Engineer: The starting design is a helical minibinder of 86 residues, and its target is a 3D domain-containing protein from Bacillus.

Target: MEATAYSVEGSPPHERITAAGIDIGKNPNIKLIAVDPKVIKLGTKVWVEGYGEAIAGDTGGAIKGNRIDVLFPTEKQALEWGRKKVKIKIMK

Starting design: SLRLYYRILNEVYGKNPAVYRDMEPEKKRRRVFRVLRKYRREMARAGLPSVEELEEILRKGEERGSERSAFRRVWREMERRARAAQ

How does it sit?

Analyst: The binder's first helix lies against the target's loop from Pro12 to Glu15, and its second reaches target Thr59 and Gly61. Its fifth presents a row of arginines to the target's acidic Glu9, Glu15, Asp58 and Glu75. All structures and binding changes here are computed, not measured.

Engineer: The first candidate has Tyr13 to Arg and Ser69 to Met. Tyr13 rests on target Pro12, His14 and Glu15, hydrogen bonding to the last; Ser69 grazes target Ala5. Which design binds more strongly?

Analyst: Neither; the predictions look equivalent. Met69 reaches target Leu79, but Arg13 keeps only target His14, and neighbouring first-helix contacts disappear. A gain may be cancelling a loss. The start remains the working design.

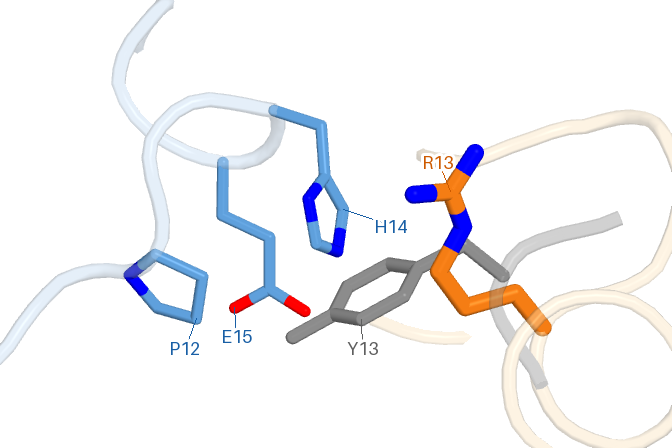
Tyr13 to Arg beside target Pro12, His14 and Glu15, with the old side chain gray, the new one orange and target residues blue. Throughout, dashed lines are the polar contacts of just the one model drawn; only those that persist from model to model count as bonds in the text.

Engineer: Arg72 lies against target Tyr6, hydrogen bonds to Ser7 and Ser11, and forms a salt bridge with Glu15. Would Arg72 to Tyr bind better or worse?

Analyst: Better, in the prediction, so it becomes the working design. Tyr72 settles against target Gly10, Ser11 and Pro12 and hydrogen bonds to Glu15. A flat ring probably suits this stretch of small residues, while its hydroxyl still offers the acid a partner.

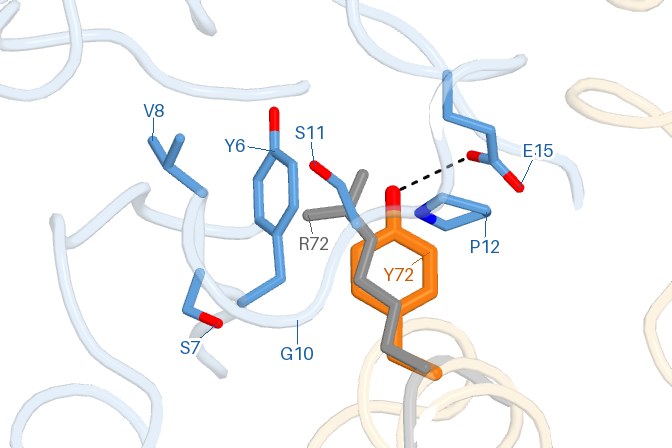
Arg72 to Tyr among target Tyr6, Gly10, Ser11, Pro12 and Glu15.

Engineer: Glu24 brushes target Gly61, and Arg76 bridges target Glu9 and Glu75. Do Glu24 to Phe and Arg76 to Leu tighten or loosen the complex?

Analyst: They loosen the modelled complex greatly, leaving no dependable pose. Leucine cannot pair with those glutamates, a plausible cause, though Phe24 may contribute.

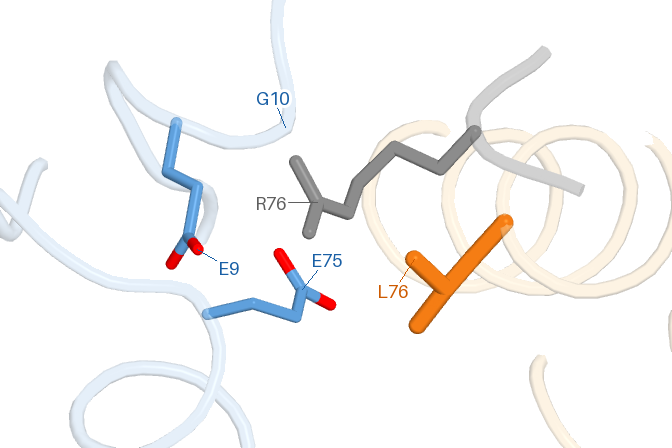
Arg76 to Leu near target Glu9, Gly10 and Glu75.

Engineer: Next come Arg21 to Lys and Glu67 to His. Arg21 touches target Ala19 and hydrogen bonds to Thr59 and Gly61; Glu67 pairs with target Arg67 and Arg83. What happens to binding?

Analyst: Predicted binding decreases. Lys21 shifts toward target Glu15 and Ile17, while His67 loses the salt bridges and only skims target Ala62. Removing an acid from beside arginines looks costly, but the replacements are not separated.

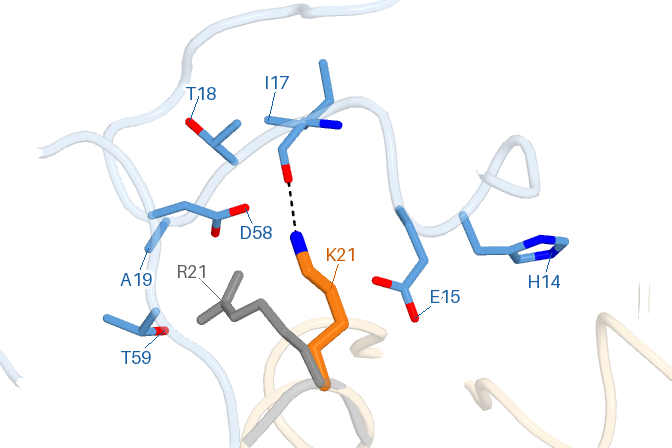
Arg21 to Lys near target Glu15, Ile17, Ala19 and Thr59.

Engineer: Ser66 touches target Thr4 and hydrogen bonds to Ala5's backbone. How does Ser66 to Lys, with Arg76 to Tyr at the target's glutamate pair, affect recognition?

Analyst: Predicted recognition suffers badly, and the binder's placement becomes uncertain. Position 76 again loses its charge, and Lys66 would bring positive charge near target Arg67 and Arg83. Either could hurt.

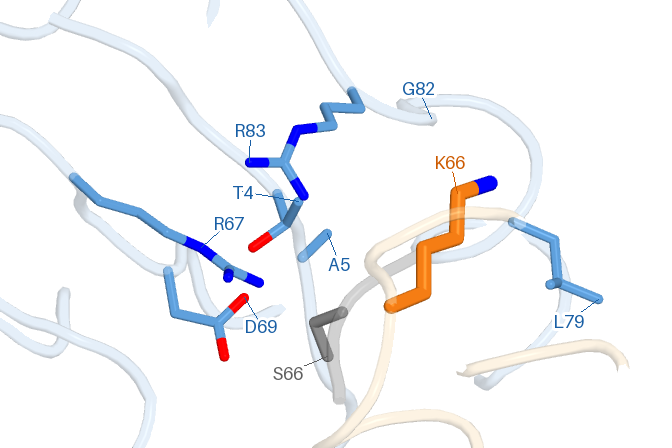
Ser66 to Lys near target Thr4, Ala5, Arg67 and Arg83.

Engineer: Take Asn10 to Asp, Tyr20 to Val and Tyr72 to Arg. Asn10 hydrogen bonds to target His14, Tyr20 grazes target Glu15, and Tyr72 covers the target's Gly10 to Pro12 stretch. Do they improve or spoil binding?

Analyst: They spoil it, by the prediction. Asp10 keeps its bond and Val20 makes no lasting contact. Arg72 regains target Glu15's salt bridge but leaves Pro12. Since tyrosine alone was favored there, its loss is the likeliest cause.

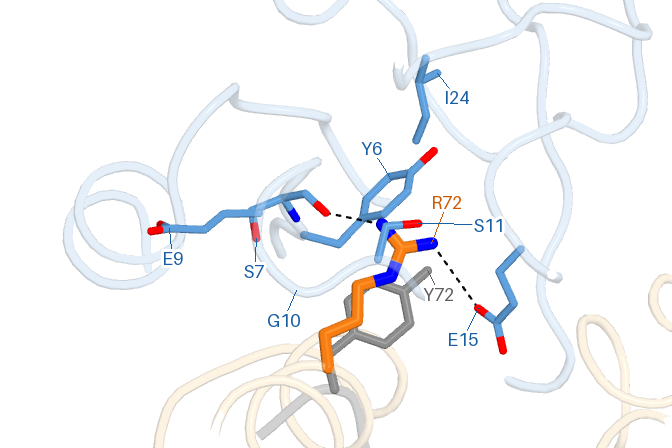
Tyr72 to Arg among target Tyr6, Ser7, Ser11 and Glu15.

Engineer: Binder Trp75 leans on target Pro12. How does Trp75 to Arg rank against the working design?

Analyst: The working design is predicted to bind more strongly. Arg75 still touches target Pro12 and bonds to Gly10's backbone, but binder Leu9 and Asn10 lose hold of that loop. The broad ring probably fits proline better and supports the neighbouring contacts.

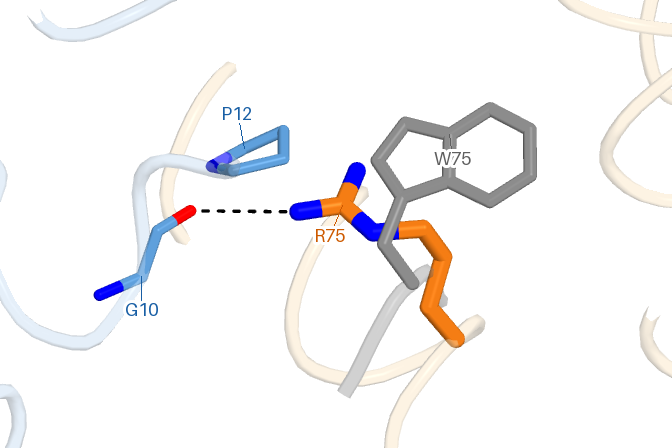
Trp75 to Arg beside target Gly10 and Pro12.

Engineer: Arg64 only brushes target Leu79 and Gly82. Would Arg64 to Trp do better or worse?

Analyst: About the same computationally, so Arg64 stays. Trp64 merely skims target Gly82; bulk at this edge seems to find little to cover.

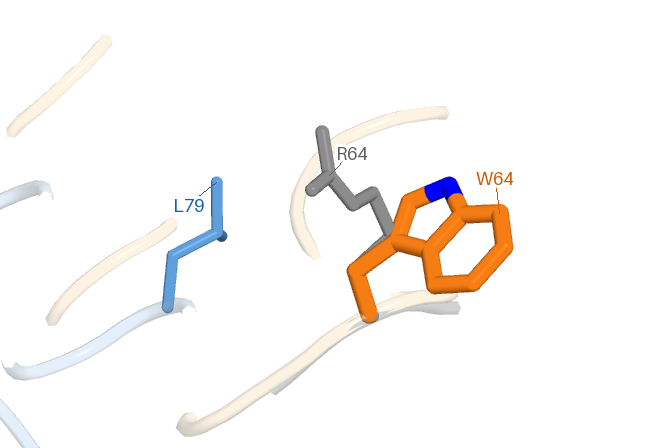
Arg64 to Trp near target Leu79.

Engineer: Asp22 hydrogen bonds to target Thr59. Does Asp22 to Tyr tighten or loosen things?

Analyst: It loosens the modelled complex severely, with no reliable pose. This lone replacement suggests that a short hydrogen-bond acceptor matters here, and that a large ring cannot stand in.

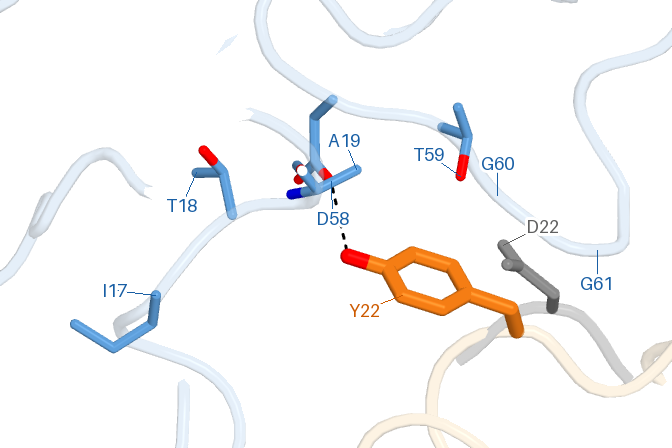
Asp22 to Tyr near target Ala19, Asp58, Thr59 and Gly61.

Engineer: Now Asp22 to Asn, Glu24 to Ser and Arg68 to Tyr. Asp22 and Glu24 meet target Thr59 and Gly61. Arg68 lies on target Tyr6, pairs with Asp58 and bonds to Thr59's backbone. What happens?

Analyst: Predicted binding falls steeply, and no trustworthy arrangement emerges. Tyrosine cannot replace Arg68's salt bridge, but Asp22 also loses its charge, so the cause is unresolved.

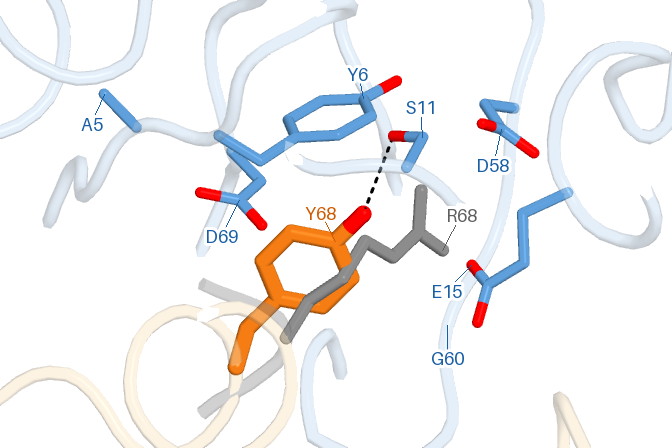
Arg68 to Tyr near target Tyr6, Asp58 and Asp69.

Engineer: What about recognition with Pro17 to Ala, Ser66 to Ala and Arg68 to Tyr? Pro17 touches target His14, Ser66 target Thr4 and Ala5, and Arg68 target Tyr6, Asp58 and Thr59.

Analyst: Computed recognition suffers heavily, again without a settled pose. Tyr68 is common to this candidate and the previous one, which points toward needing arginine there without proving it.

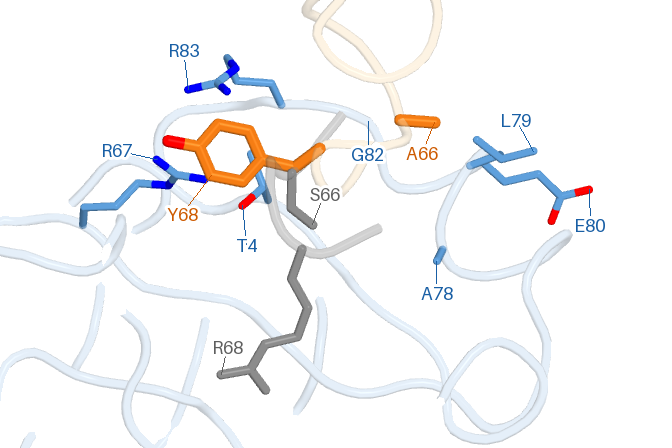
Arg68 to Tyr and Ser66 to Ala, overlaid on the earlier design's pose, with target Thr4, Arg67 and Leu79.

Engineer: Do Arg21 to Asn, Met23 to Tyr and Arg76 to Tyr help or harm? Arg21 holds target Ala19, Thr59 and Gly61, Met23 grazes Gly61, and Arg76 bridges target Glu9 and Glu75.

Analyst: They do great harm to predicted binding, and the pose is unreliable. Every candidate so far with a neutral residue at 76 has fared this way, although each carries other replacements.

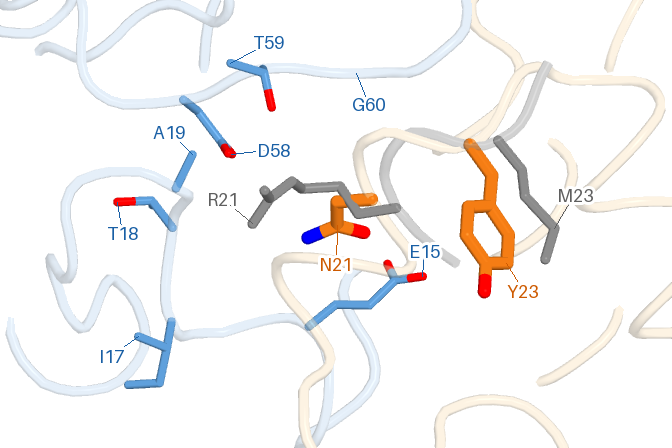
Arg21 to Asn and Met23 to Tyr near target Ala19, Asp58 and Thr59.

Engineer: Rank Glu24 to Gln, Ser69 to Met and Arg76 to Lys against the working design. Glu24 and Ser69 skim target Gly61 and Ala5 respectively, while Arg76 holds the target's glutamate pair.

Analyst: The candidate is predicted to be stronger, and all three carry forward. Lys76 preserves the salt bridges, and Gln24 remains marginal. Met69 nestles against target Tyr6, Ser7, Glu75 and Ala78. Filling that space may explain the gain, though Met69 sat differently alongside Arg13 and brought no net benefit then.

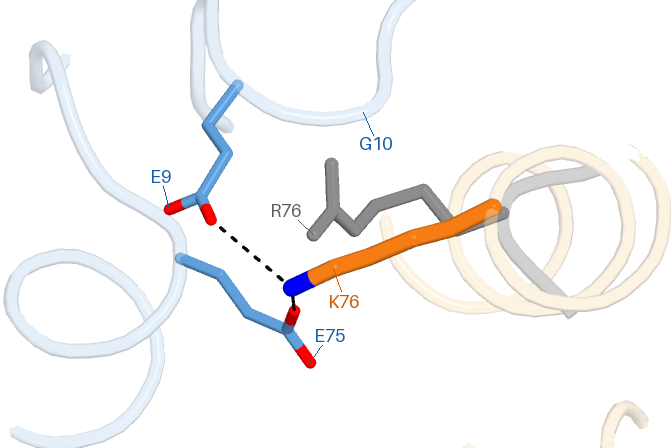
Arg76 to Lys with target Glu9, Gly10 and Glu75.

Engineer: Ser66 now hydrogen bonds to target Asp69, and Arg21 still meets target Ala19, Thr59 and Gly61. Would Arg21 to Lys with Ser66 to Gln bind better or worse?

Analyst: Better, according to the model, and both join the working design. Lys21 pairs with target Asp58. Gln66 touches target Thr4 and bonds to the backbones of Ala78 and Gly82, probably helped by its longer reach. Lys21 also appeared in a weaker candidate, so its own contribution is unclear.

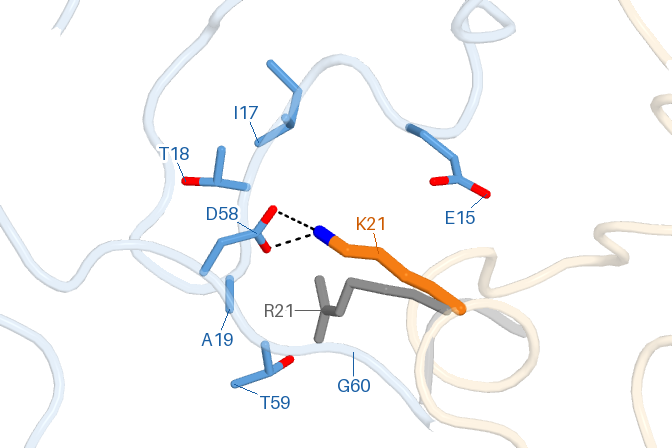
Arg21 to Lys near target Glu15, Asp58 and Thr59.

Engineer: Consider Asp22 to Gly, Arg64 to Phe and Arg68 to Gln. Asp22 bonds to target Thr59, Arg64 now to target Leu79's backbone, and Arg68 pairs with target Asp58 and Asp69. Tighter or looser?

Analyst: The modelled complex is far looser. Gly22 gives up its hydrogen bond, Phe64 finds no stable contact, and Gln68 turns to target Glu15. Abandoning the target's aspartates and Thr59 probably accounts for much of the loss.

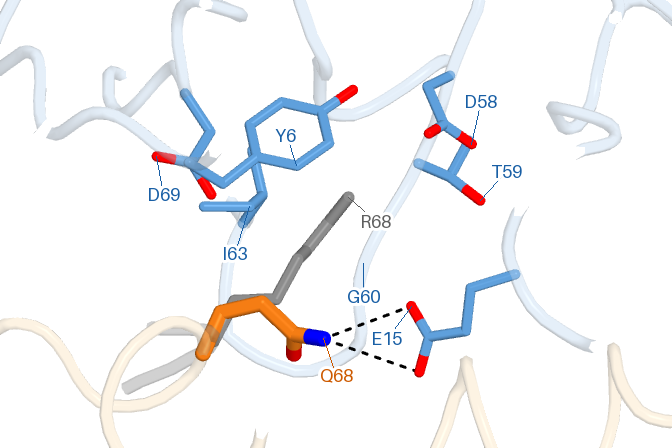
Arg68 to Gln among target Tyr6, Glu15, Asp58 and Asp69.

Engineer: Neither Ile57 nor Glu77 has a lasting target contact. What happens with Ile57 to Val and Glu77 to Phe?

Analyst: Predicted binding stays put, and neither is kept. Both new side chains also remain off the interface, which presumably limits their influence.

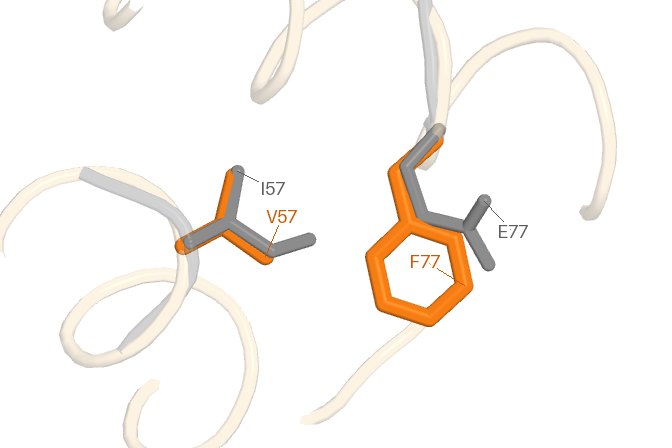
Ile57 to Val and Glu77 to Phe, with no target residue close enough to draw.

Engineer: Asn10 bonds to target His14, while Leu54 lies off the interface. How do Asn10 to Asp and Leu54 to Ile affect recognition?

Analyst: Recognition suffers in the prediction. Asp10 retains its bond and Ile54 stays clear of the target, yet Gln66 loses its bonds to target Ala78 and Gly82. Isoleucine's branching might disturb the fourth helix, but the local contacts offer no explanation.

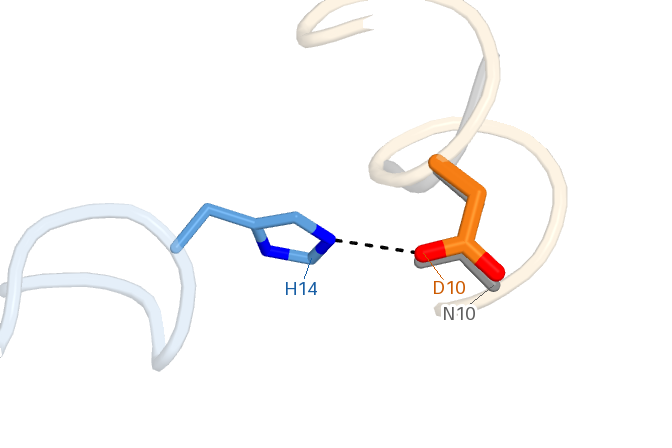
Asn10 to Asp beside target His14.

Engineer: Do Asn10 to Asp, Asn16 to Asp and Tyr20 to Val improve or spoil binding? Asn10 holds target His14, Asn16 has no regular partner, and Tyr20 brushes target Glu15.

Analyst: They improve predicted binding and enter the working design. Asp10 keeps target His14, while Asp16 and Val20 make no sustained contact. Binder Lys28 gains a salt bridge to target Glu15, as in the earlier candidate with Asp10 and Val20. Perhaps the smaller valine makes room, but no replacement is isolated.

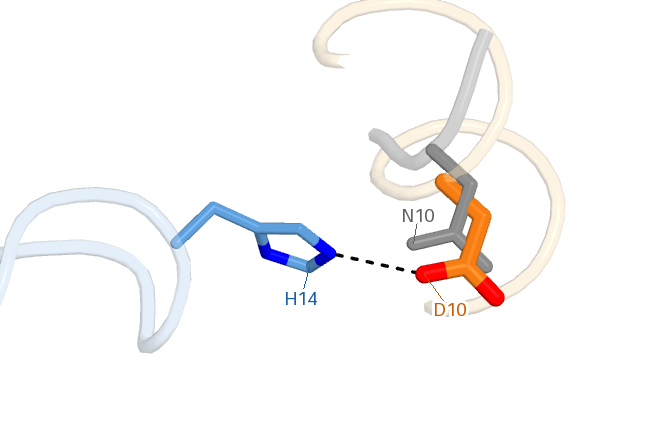
Asn10 to Asp with target His14.

Engineer: Binder Lys15 sits in a loop without a consistent target contact. How does Lys15 to Pro rank?

Analyst: The two look equivalent in the prediction, so lysine stays. Pro15 is also off the interface, and the loop apparently tolerates its rigidity.

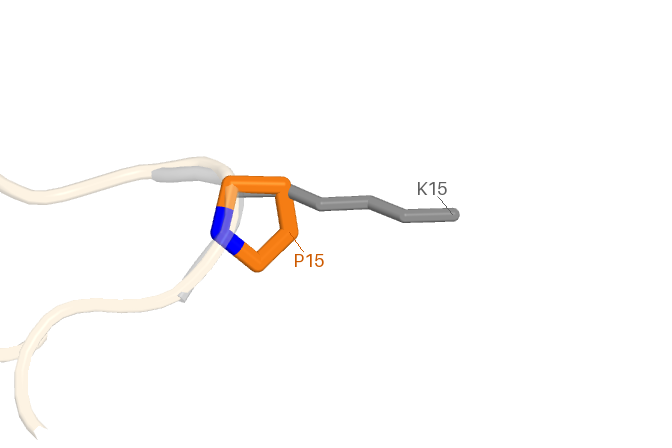
Lys15 to Pro, with no target residue near enough to show.

Engineer: Which design is best overall?

Analyst: The one combining Asp10, Asp16, Val20, Lys21, Gln24, Gln66, Met69, Tyr72 and Lys76. It is predicted to bind far better than the start, with a confidently modelled interface.

Final design: SLRLYYRILDEVYGKDPAVVKDMQPEKKRRRVFRVLRKYRREMARAGLPSVEELEEILRKGEERGQERMAFYRVWKEMERRARAAQ

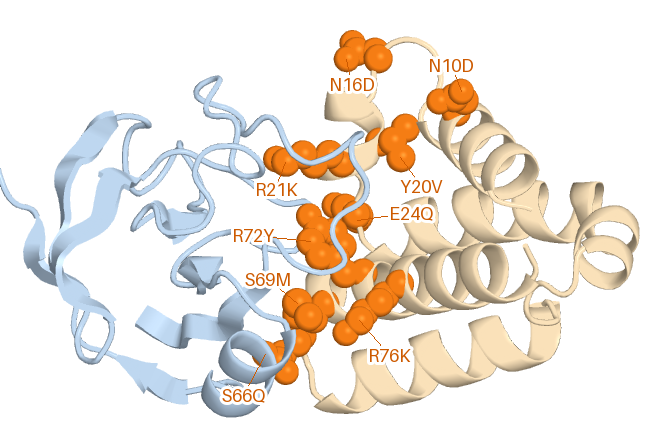
The final complex, with the target pale blue, the binder pale orange and side chains that differ from the start as orange spheres.

Engineer: So what does this target want?

Analyst: The predictions favor aromatic cover for the target's Gly10 to Glu15 loop, from binder Tyr72 and Trp75, with Tyr13 alongside. They favor positive side chains facing its acids: Arg68 for target Asp58 and Asp69, lysine or arginine at 76 for target Glu9 and Glu75, and Lys21 and Lys28 near target Glu15. Binder Asp22 supplies a short acceptor for target Thr59, and Glu67 an acid for target Arg67 and Arg83. Gln66 reaching the target's backbone and Met69 lying against target Tyr6 and Ala78 belong to improved combinations.

Avoid a bulky ring at binder position 22, arginine in place of the rings at 72 and 75, and neutral residues at 68 or 76. Single replacements support the warnings at 22, 72 and 75; those at 68 and 76 rest on combinations.